A glutamate in a surface loop is the most distinctive residue of this site, with two tyrosines, a tryptophan and an arginine of the starting binder gathered around it. The target is a DUF1878 domain-containing protein from Bacillales, and the binder is a nanobody (VHH). All structures and outcomes here come from computational prediction of the interface, not from measurement.

Target sequence: MKNINEEIEILRFHQRLLLNLIRNPEAKLDYLFVEKNFTKQEAEELLETCDILSKRYEIEKAEGYMNFRPLFNQFERKVNPKITIKECIDACLSQGLYVSFMKEMDRV

Starting design: EVQLLESGGGEVQPGGSLRLSCAASGFTVSSYNMSWYRQAPGKQREWVSVIDTGGTTAYAESVKGRFTISRDNAKNTLYLQMSSLRAEDTAVYYCARNDIGPDYRISYSWGQGTLVTVKP

The predicted pose of the binder on its target:
């Protein structure tokens, strides 16, 4: 059972996301974070993972790598189990986030 | 001040082509992820296409193979080349600049829209 301070932090995070959704209803990730009950830390960890793997993808691509299955496996293991890989990919692409990486992950 | 101005909309027959333009001011187009959205009468605004800072593109399934997003950095302008147009492509088309703040807050800057009508 989460303590009351943790619940307040989650509600404040969701309140901020909902205010953003009023101005930007196309913010698919914010919607998913509220709908799937993400904490601020979980959302930050997901986006940090996407950023790290996206940068690594660009490096590996520039070094001539042709097989990105190992990168996909790391992405799959690190995606928060509250959402699926497909949900993450679709939300990111529709918002223009990590486009090159997500396009490759969608092919694997 | 960030401004986006769409143009190039109009009436076209099914199977026809149009090129939409989005002239940007107050920022450099190539420095941001740029998107096209559309809103058909009575429907929610939906994503059409995106081009990232590196030039990588992605498209909604409904437009793949028919629409091409591109940019001209010298003119600071985003484009959407539409071909093989269908009645369901009738909508107001919007250009958007995508922003991510340090608090992972996602926001958009929008243009005013340009109407595309594909006659039945």
């Amino acid at each position: 059972m989460k303590n009351i301070n943790e619940e307040i932090e989650i509600l404040r995070f969701h309140q901020r996301l909902l205010l953003n959704l009023i101005r930007n209803p196309e913010a698919k990730l914010d919607y998913l974070f509220v709908e799937k009950n993400f904490t601020k830390q979980e959302a930050e960890e997901l986006l940090e993972t996407c950023d790290i793997l996206s940068k690594r993808y660009e490096i590996e691509k520039a070094e001539g790598y042709m097989n990105f299955r190992p990168l996909f496996n790391q992405f799959e293991r690190k995606v928060n189990p509250k959402i699926t890989i497909k949900e993450c990919i679709d939300a990111c692409l529709s918002q223009g986030l990590y486009v090159s990486f997500m396009k490759e992950m969608d092919r694997v | 001040e960030v401004q986006l101005l769409e143009s190039g909309g109009g009436e076209v027959q099914p199977g026809g082509s149009l090129r939409l333009s989005c002239a940007a001011s107050g920022f450099t187009v190539s420095s941001y992820n740029m998107s096209w959205y559309r809103q058909a009468p009575g429907k929610q605004r939906e994503w059409v296409s995106v081009i990232d800072t590196g030039g990588t593109t992605a498209y909604a399934e409904s437009v793949k193979g028919r629409f091409t997003i591109s940019r001209d950095n010298a003119k600071n302008t985003l484009y959407l080349q539409m071909s093989s147009l269908r009645a369901e492509d009738t909508a107001v088309y919007y250009c958007a600049r995508n922003d991510i703040g340090p608090d992972y807050r996602i926001s958009y800057s929008w243009g005013q829209g340009t109407l595309v009508t594909v006659k039945p």

Residues are numbered sequentially along each chain, not by an antibody scheme. Each round makes a mutation in the working design, the best binder so far, and is judged against it.

## Round 1: A58->Y

Binder A58, in CDR2, only grazes target L93 and V99. For the A58->Y variant, the predicted binding affinity declines. The variant has no reliable pose, so its contacts are unknown, but there may be too little room for a ring where a methyl group sat.

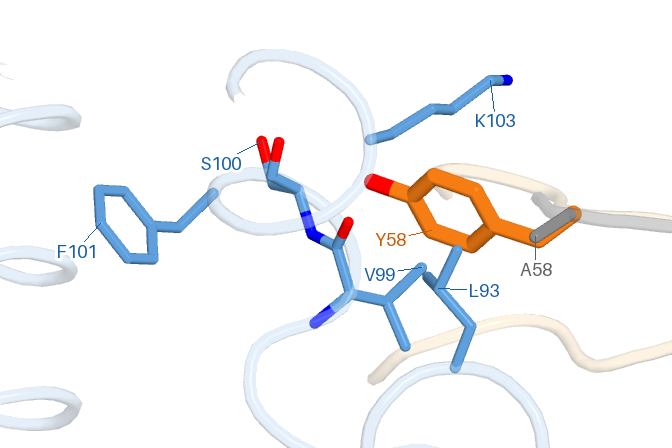
A58->Y laid onto the earlier pose, with the old side chain gray, the new one orange and target residues, including L93, V99 and K103, blue. Only one of the repeated predictions is pictured each time, with dashes for its possible hydrogen bonds; some don't hold up in repeat predictions, and the text doesn't count them.

## Round 2: V50->F

In CDR2, binder V50 rests against target V99. Taken on its own, V50->F appears to disfavor binding in the prediction. No convincing complex emerges. Both side chains are hydrophobic, so the size of the phenyl ring is the likelier problem.

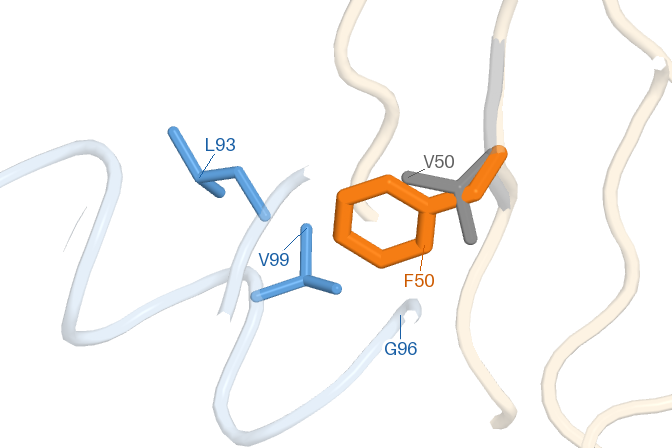
V50->F laid onto the earlier pose, with target L93, G96 and V99.

## Round 3: N33->Q

Binder N33, in CDR1, hydrogen bonds to the backbone of target G96. In the N33->Q variant, predicted recognition of the target is poorer than in the working design. The binder's placement becomes uncertain. Glutamine keeps the amide, but its extra methylene may carry that group past its partner.

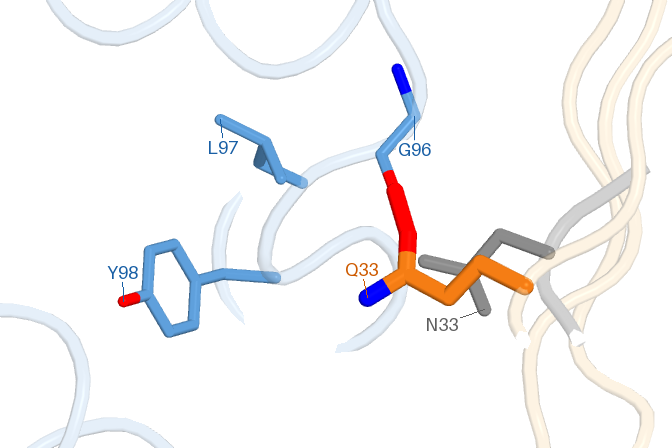
N33->Q with target G96, L97 and Y98.

## Round 4: D52->N

The CDR2 residue D52 lies against target V99. The binder with D52->N is expected to bind less avidly than the working design. There is no dependable pose to inspect. Since the shape hardly changes, the carboxylate may matter, although a contact with valine does not explain why.

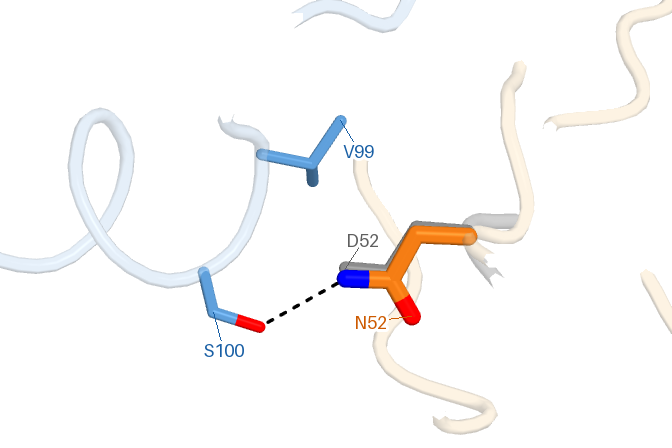
D52->N with target V99 and S100.

## Round 5: T56->S

Binder T56, in CDR2, touches target V99 and S100. With T56->S, the binder ends up binding far better in the prediction, and this becomes the working design.

S56 touches only V99. Elsewhere, binder Y37 loses its hydrogen bond to the backbone of target S94, and binder V50 loses contact with target V99. These losses do not explain so large a gain. Possibly, removing threonine's methyl group lets CDR2 settle more comfortably against the target helix.

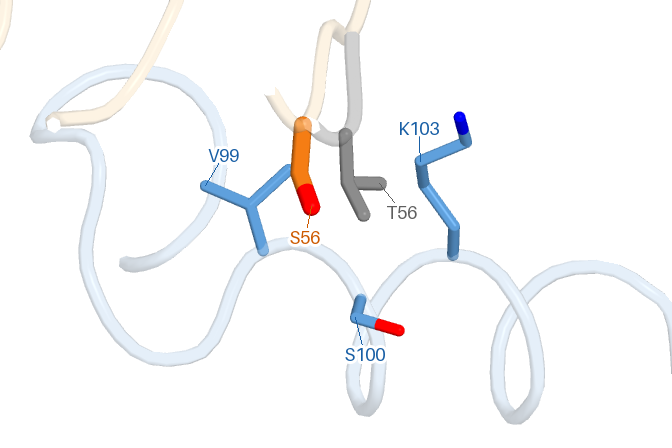
T56->S with target V99, S100 and K103.

## Round 6: I106->V

In CDR3, binder I106 contacts target A27 and Q95, and its backbone hydrogen bonds to target N20. The prediction for I106->V: essentially no change in binding, so I106 stays.

V106 keeps only the Q95 contact. Binder Y37 and V50 regain the contacts lost in round 5, and S56 shifts from target V99 to S100. The gains and losses may cancel.

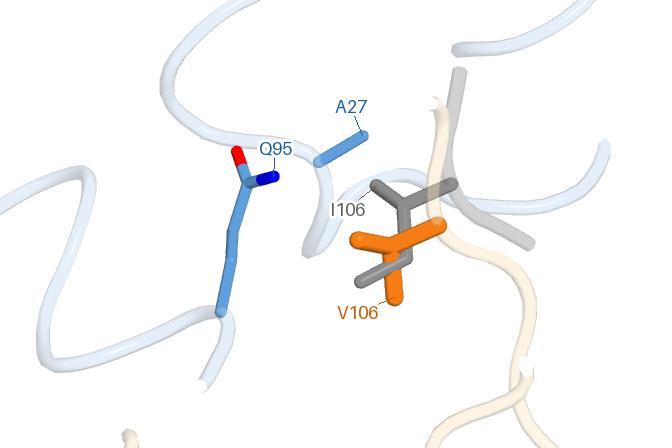
I106->V with target A27 and Q95.

## Round 7: Y108->F

Binder Y108, in CDR3, leans on the loop glutamate, target E26, and hydrogen bonds to that residue's backbone. Its own backbone bonds to target N24. For the Y108->F variant, the computed affinity holds steady, and Y108 is retained.

F108 loses the bond to E26, keeps the one to N24 and packs against both residues. The hydroxyl therefore seems dispensable.

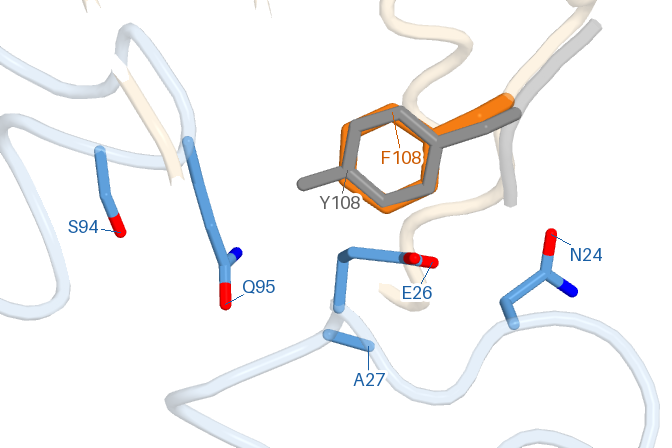
Y108->F with target N24, E26 and A27.

## Round 8: R105->V

Binder R105, in CDR3, sits near another positive charge, target R16. Taken on its own, R105->V is predicted to disfavor binding strongly.

V105 packs against target N20, and the contacts around it rearrange. Binder I106 trades target A27 and Q95 for L29, and binder A58 leaves target L93, while binder S56 and Y104 pick up target S100 and E44, respectively. A beta-branched residue may reshape CDR3 at a cost that outweighs any relief from repulsion.

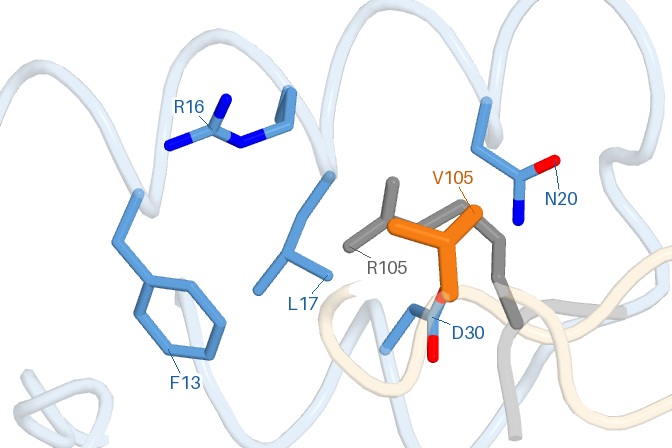
R105->V with target R16, L17 and N20.

## Round 9: N98->D

At the base of CDR3, binder N98 hydrogen bonds to the backbone of target Q95. The binder with N98->D is expected to bind far less avidly than the working design.

It cannot be placed on the target with confidence. Aspartate lacks asparagine's hydrogen bond donor, and a negative charge is probably unwelcome so near the backbone carbonyls of the target.

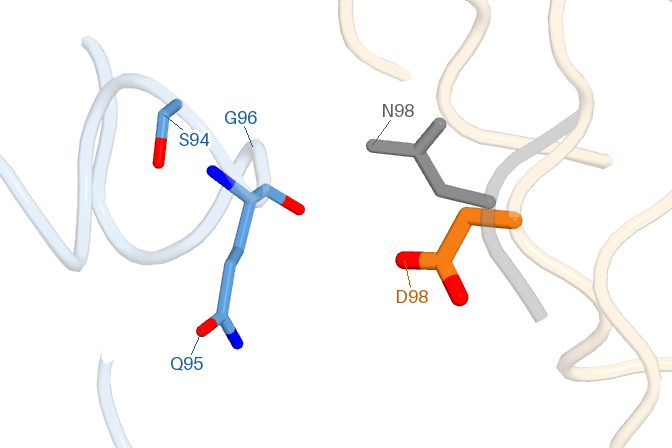
N98->D laid onto the earlier pose, with target S94, Q95 and G96.

## Round 10: N98->I

The same binder asparagine, bonded to the backbone of target Q95, now gives way to a hydrophobic residue. With N98->I, the binder ends up with better predicted binding, and the mutation joins S56 in the working design.

I98 packs against Q95, while binder N33 gains a hydrogen bond to that residue's backbone. The interface plausibly benefits from nonpolar packing while the target backbone still has a polar partner.

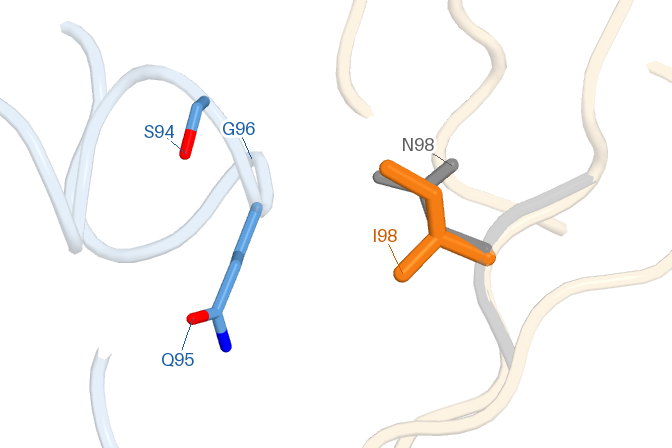
N98->I with target S94, Q95 and G96.

## Round 11: Y108->F alongside I98

Binder Y108 now both packs against and hydrogen bonds to target N24 and E26. The computed result for Y108->F in this setting: no real change in binding, so tyrosine stays.

The bond to the E26 backbone disappears, as does the one from binder N33 to target Q95. F108 still covers N24 and E26, which suggests that the ring does most of the work.

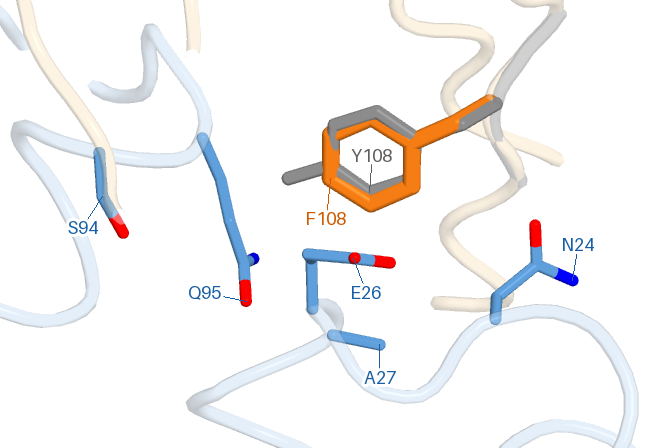
Y108->F with target N24, E26 and Q95.

## Round 12: D52->E

This mutation lengthens binder D52, which touches target V99, while keeping its charge. For the D52->E variant, the modelled affinity declines.

E52 still touches V99, so the contacts offer no explanation. Read with round 4, the result suggests that both the charge and the short reach of aspartate count.

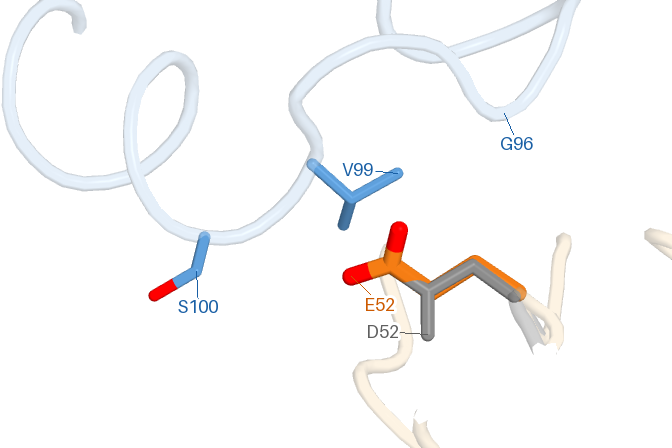
D52->E with target G96, V99 and S100.

## Round 13: Y108->N

A small amide replaces the ring of binder Y108, which covers target N24 and E26. Taken on its own, Y108->N appears to disfavor binding heavily in the prediction.

N108 touches and hydrogen bonds to E26 but no longer engages N24. Binder N33 loses its bond to target Q95 and its packing with G96, and binder A58 leaves target K103, though binder S56 gains target S100. A polar contact apparently cannot replace the broad aromatic face that tyrosine and phenylalanine share.

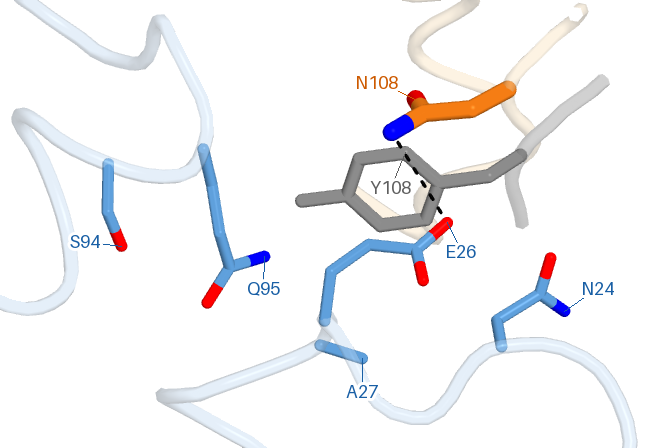
Y108->N with target N24, E26 and Q95.

## Round 14: S56->A

Binder S56, in contact with target V99, has its hydroxyl removed. In the S56->A variant, predicted recognition of the target is about equal to that of the working design, which keeps serine. A56 makes the same contact, so serine's advantage over threonine probably comes from its smaller size.

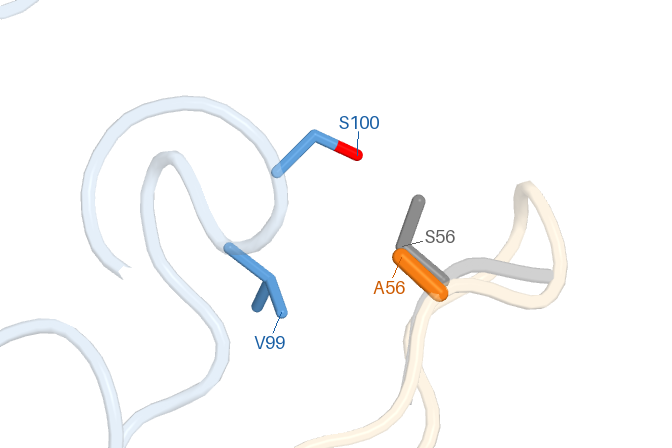
S56->A with target V99 and S100.

## Round 15: I106->F

Binder I106 sits against target A27 and Q95, with its backbone bonded to target N20. The binder with I106->F is expected to bind about as avidly as the working design, and is not carried forward.

F106 packs against target L29, Q95 and L97, and its backbone bonds to N20 and D30. Binder D103 moves from near target E44 into salt bridges with target R16 and K40, and binder Y104 reaches E44. That these additions bring no clear benefit may reflect the cost of rearranging the loop and desolvating charges.

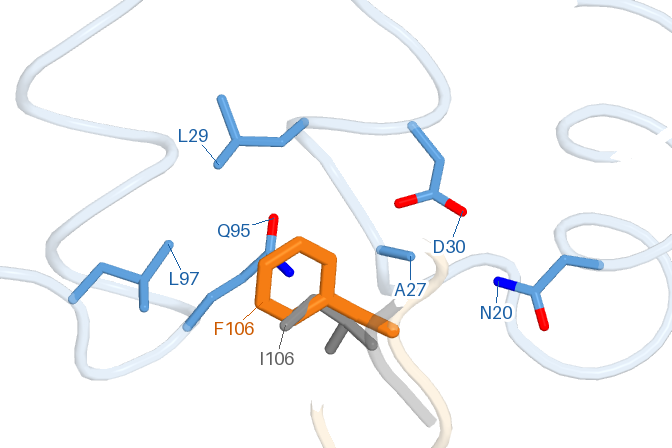
I106->F with target N20, L29, D30, Q95 and L97.

## Round 16: I98->Y

Binder I98 packs against target Q95. With I98->Y, the binder ends up binding far worse in the model.

The new tyrosine touches target Q95 and G96 and hydrogen bonds to the backbone of S94. Binder N33, however, loses its bond to Q95 and its packing with G96, and contacts also shift at binder V50, S56 and I106. The ring probably crowds a space that fits isoleucine.

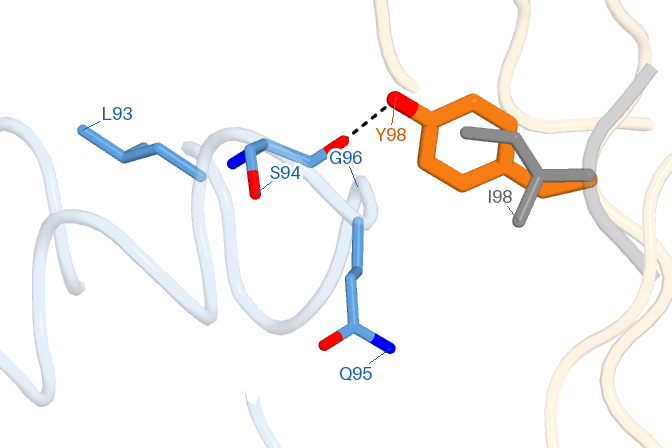
I98->Y with target S94, Q95 and G96.

## Round 17: R105->S

Binder R105, close to the like charge of target R16, is exchanged for a small polar residue. The prediction for R105->S: binding much as before, so R105 remains.

S105 makes no consistent target contact, and binder D103 is no longer near target E44. Arginine thus seems unnecessary, and the drop in round 8 more likely comes from introducing valine.

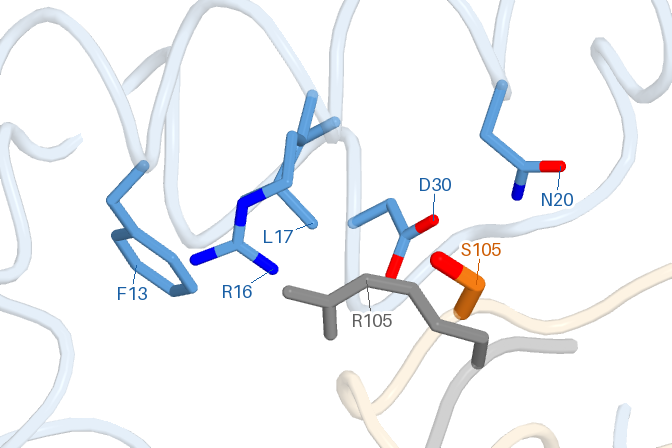
R105->S with target R16, L17 and N20.

## Round 18: S56->W

The largest side chain replaces binder S56, next to target V99. For the S56->W variant, the predicted affinity falls.

W56 touches target V99 and S100, as threonine did, and binder A58 loses contact with target K103. The bulk may push CDR2 out of place, consistent with a preference for serine or alanine here.

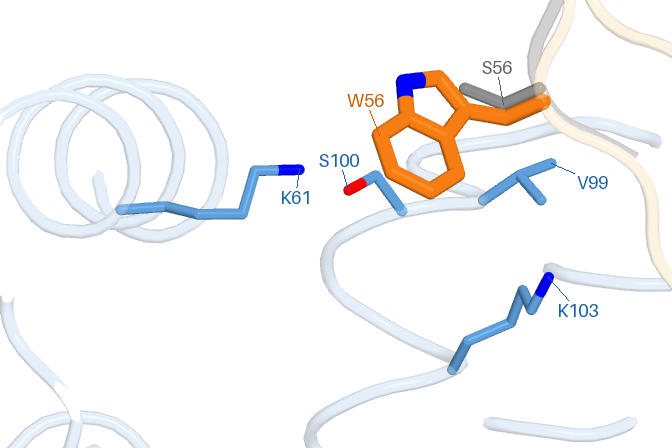
S56->W with target V99, S100 and K103.

## Round 19: I100->F

In CDR3, binder I100 makes a hydrophobic contact with target L97. Taken on its own, I100->F appears neutral for predicted binding and is not adopted.

F100 keeps that contact, while binder D103 gains a salt bridge to target K40 and binder Y104 touches target E44. Either hydrophobic side chain seems to cover the leucine adequately.

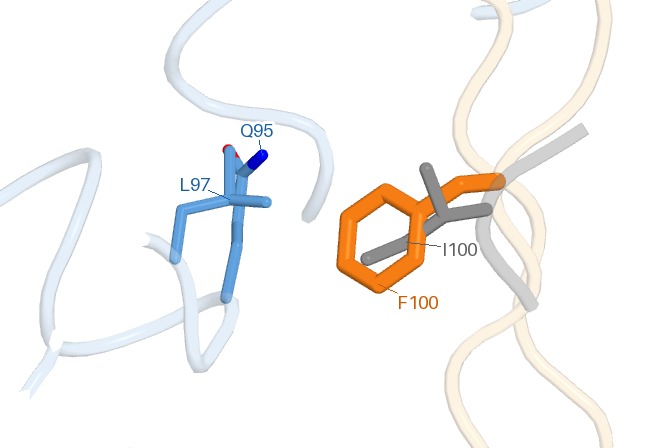
I100->F with target Q95 and L97.

## What the target wants

The best design overall carries T56->S and N98->I. Its interface is modelled with confidence, and it is predicted to bind far better than the start.

Final design: EVQLLESGGGEVQPGGSLRLSCAASGFTVSSYNMSWYRQAPGKQREWVSVIDTGGSTAYAESVKGRFTISRDNAKNTLYLQMSSLRAEDTAVYYCARIDIGPDYRISYSWGQGTLVTVKP

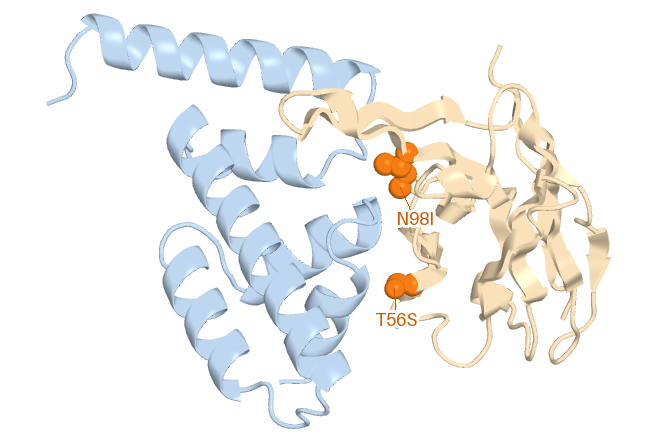
The final complex, with the target pale blue, the binder pale orange and the side chains from T56->S and N98->I as orange spheres.

The modelled interface rests mainly on two target patches. The first runs from L93 to K103, where the predictions favor a close fit. Binder position 56 does best with a small residue, serine or alanine, against target V99, and position 98 with a medium-sized hydrophobe, isoleucine, against target Q95. Binder N33 bonds to the target backbone, and it, V50, D52 and A58 each outrank the replacements tried. Binder W47 and T57 also contact this patch but are untested.

The second patch is the loop holding target N24 and E26. Here the predictions favor an aromatic ring at binder position 108, with or without a hydroxyl. The framework residues Y37, R45 and W110, also untested, surround E26, with R45 supplying a salt bridge.

CDR3 has some latitude, accepting phenylalanine at 100, serine at 105, and valine or phenylalanine at 106. The predictions argue against threonine at 56, valine at 105, aspartate at 98, asparagine at 108, and the aromatic residues tried at 50, 56, 58 and 98. Across the site, they favor side chains that fit the available space over those that simply add contacts.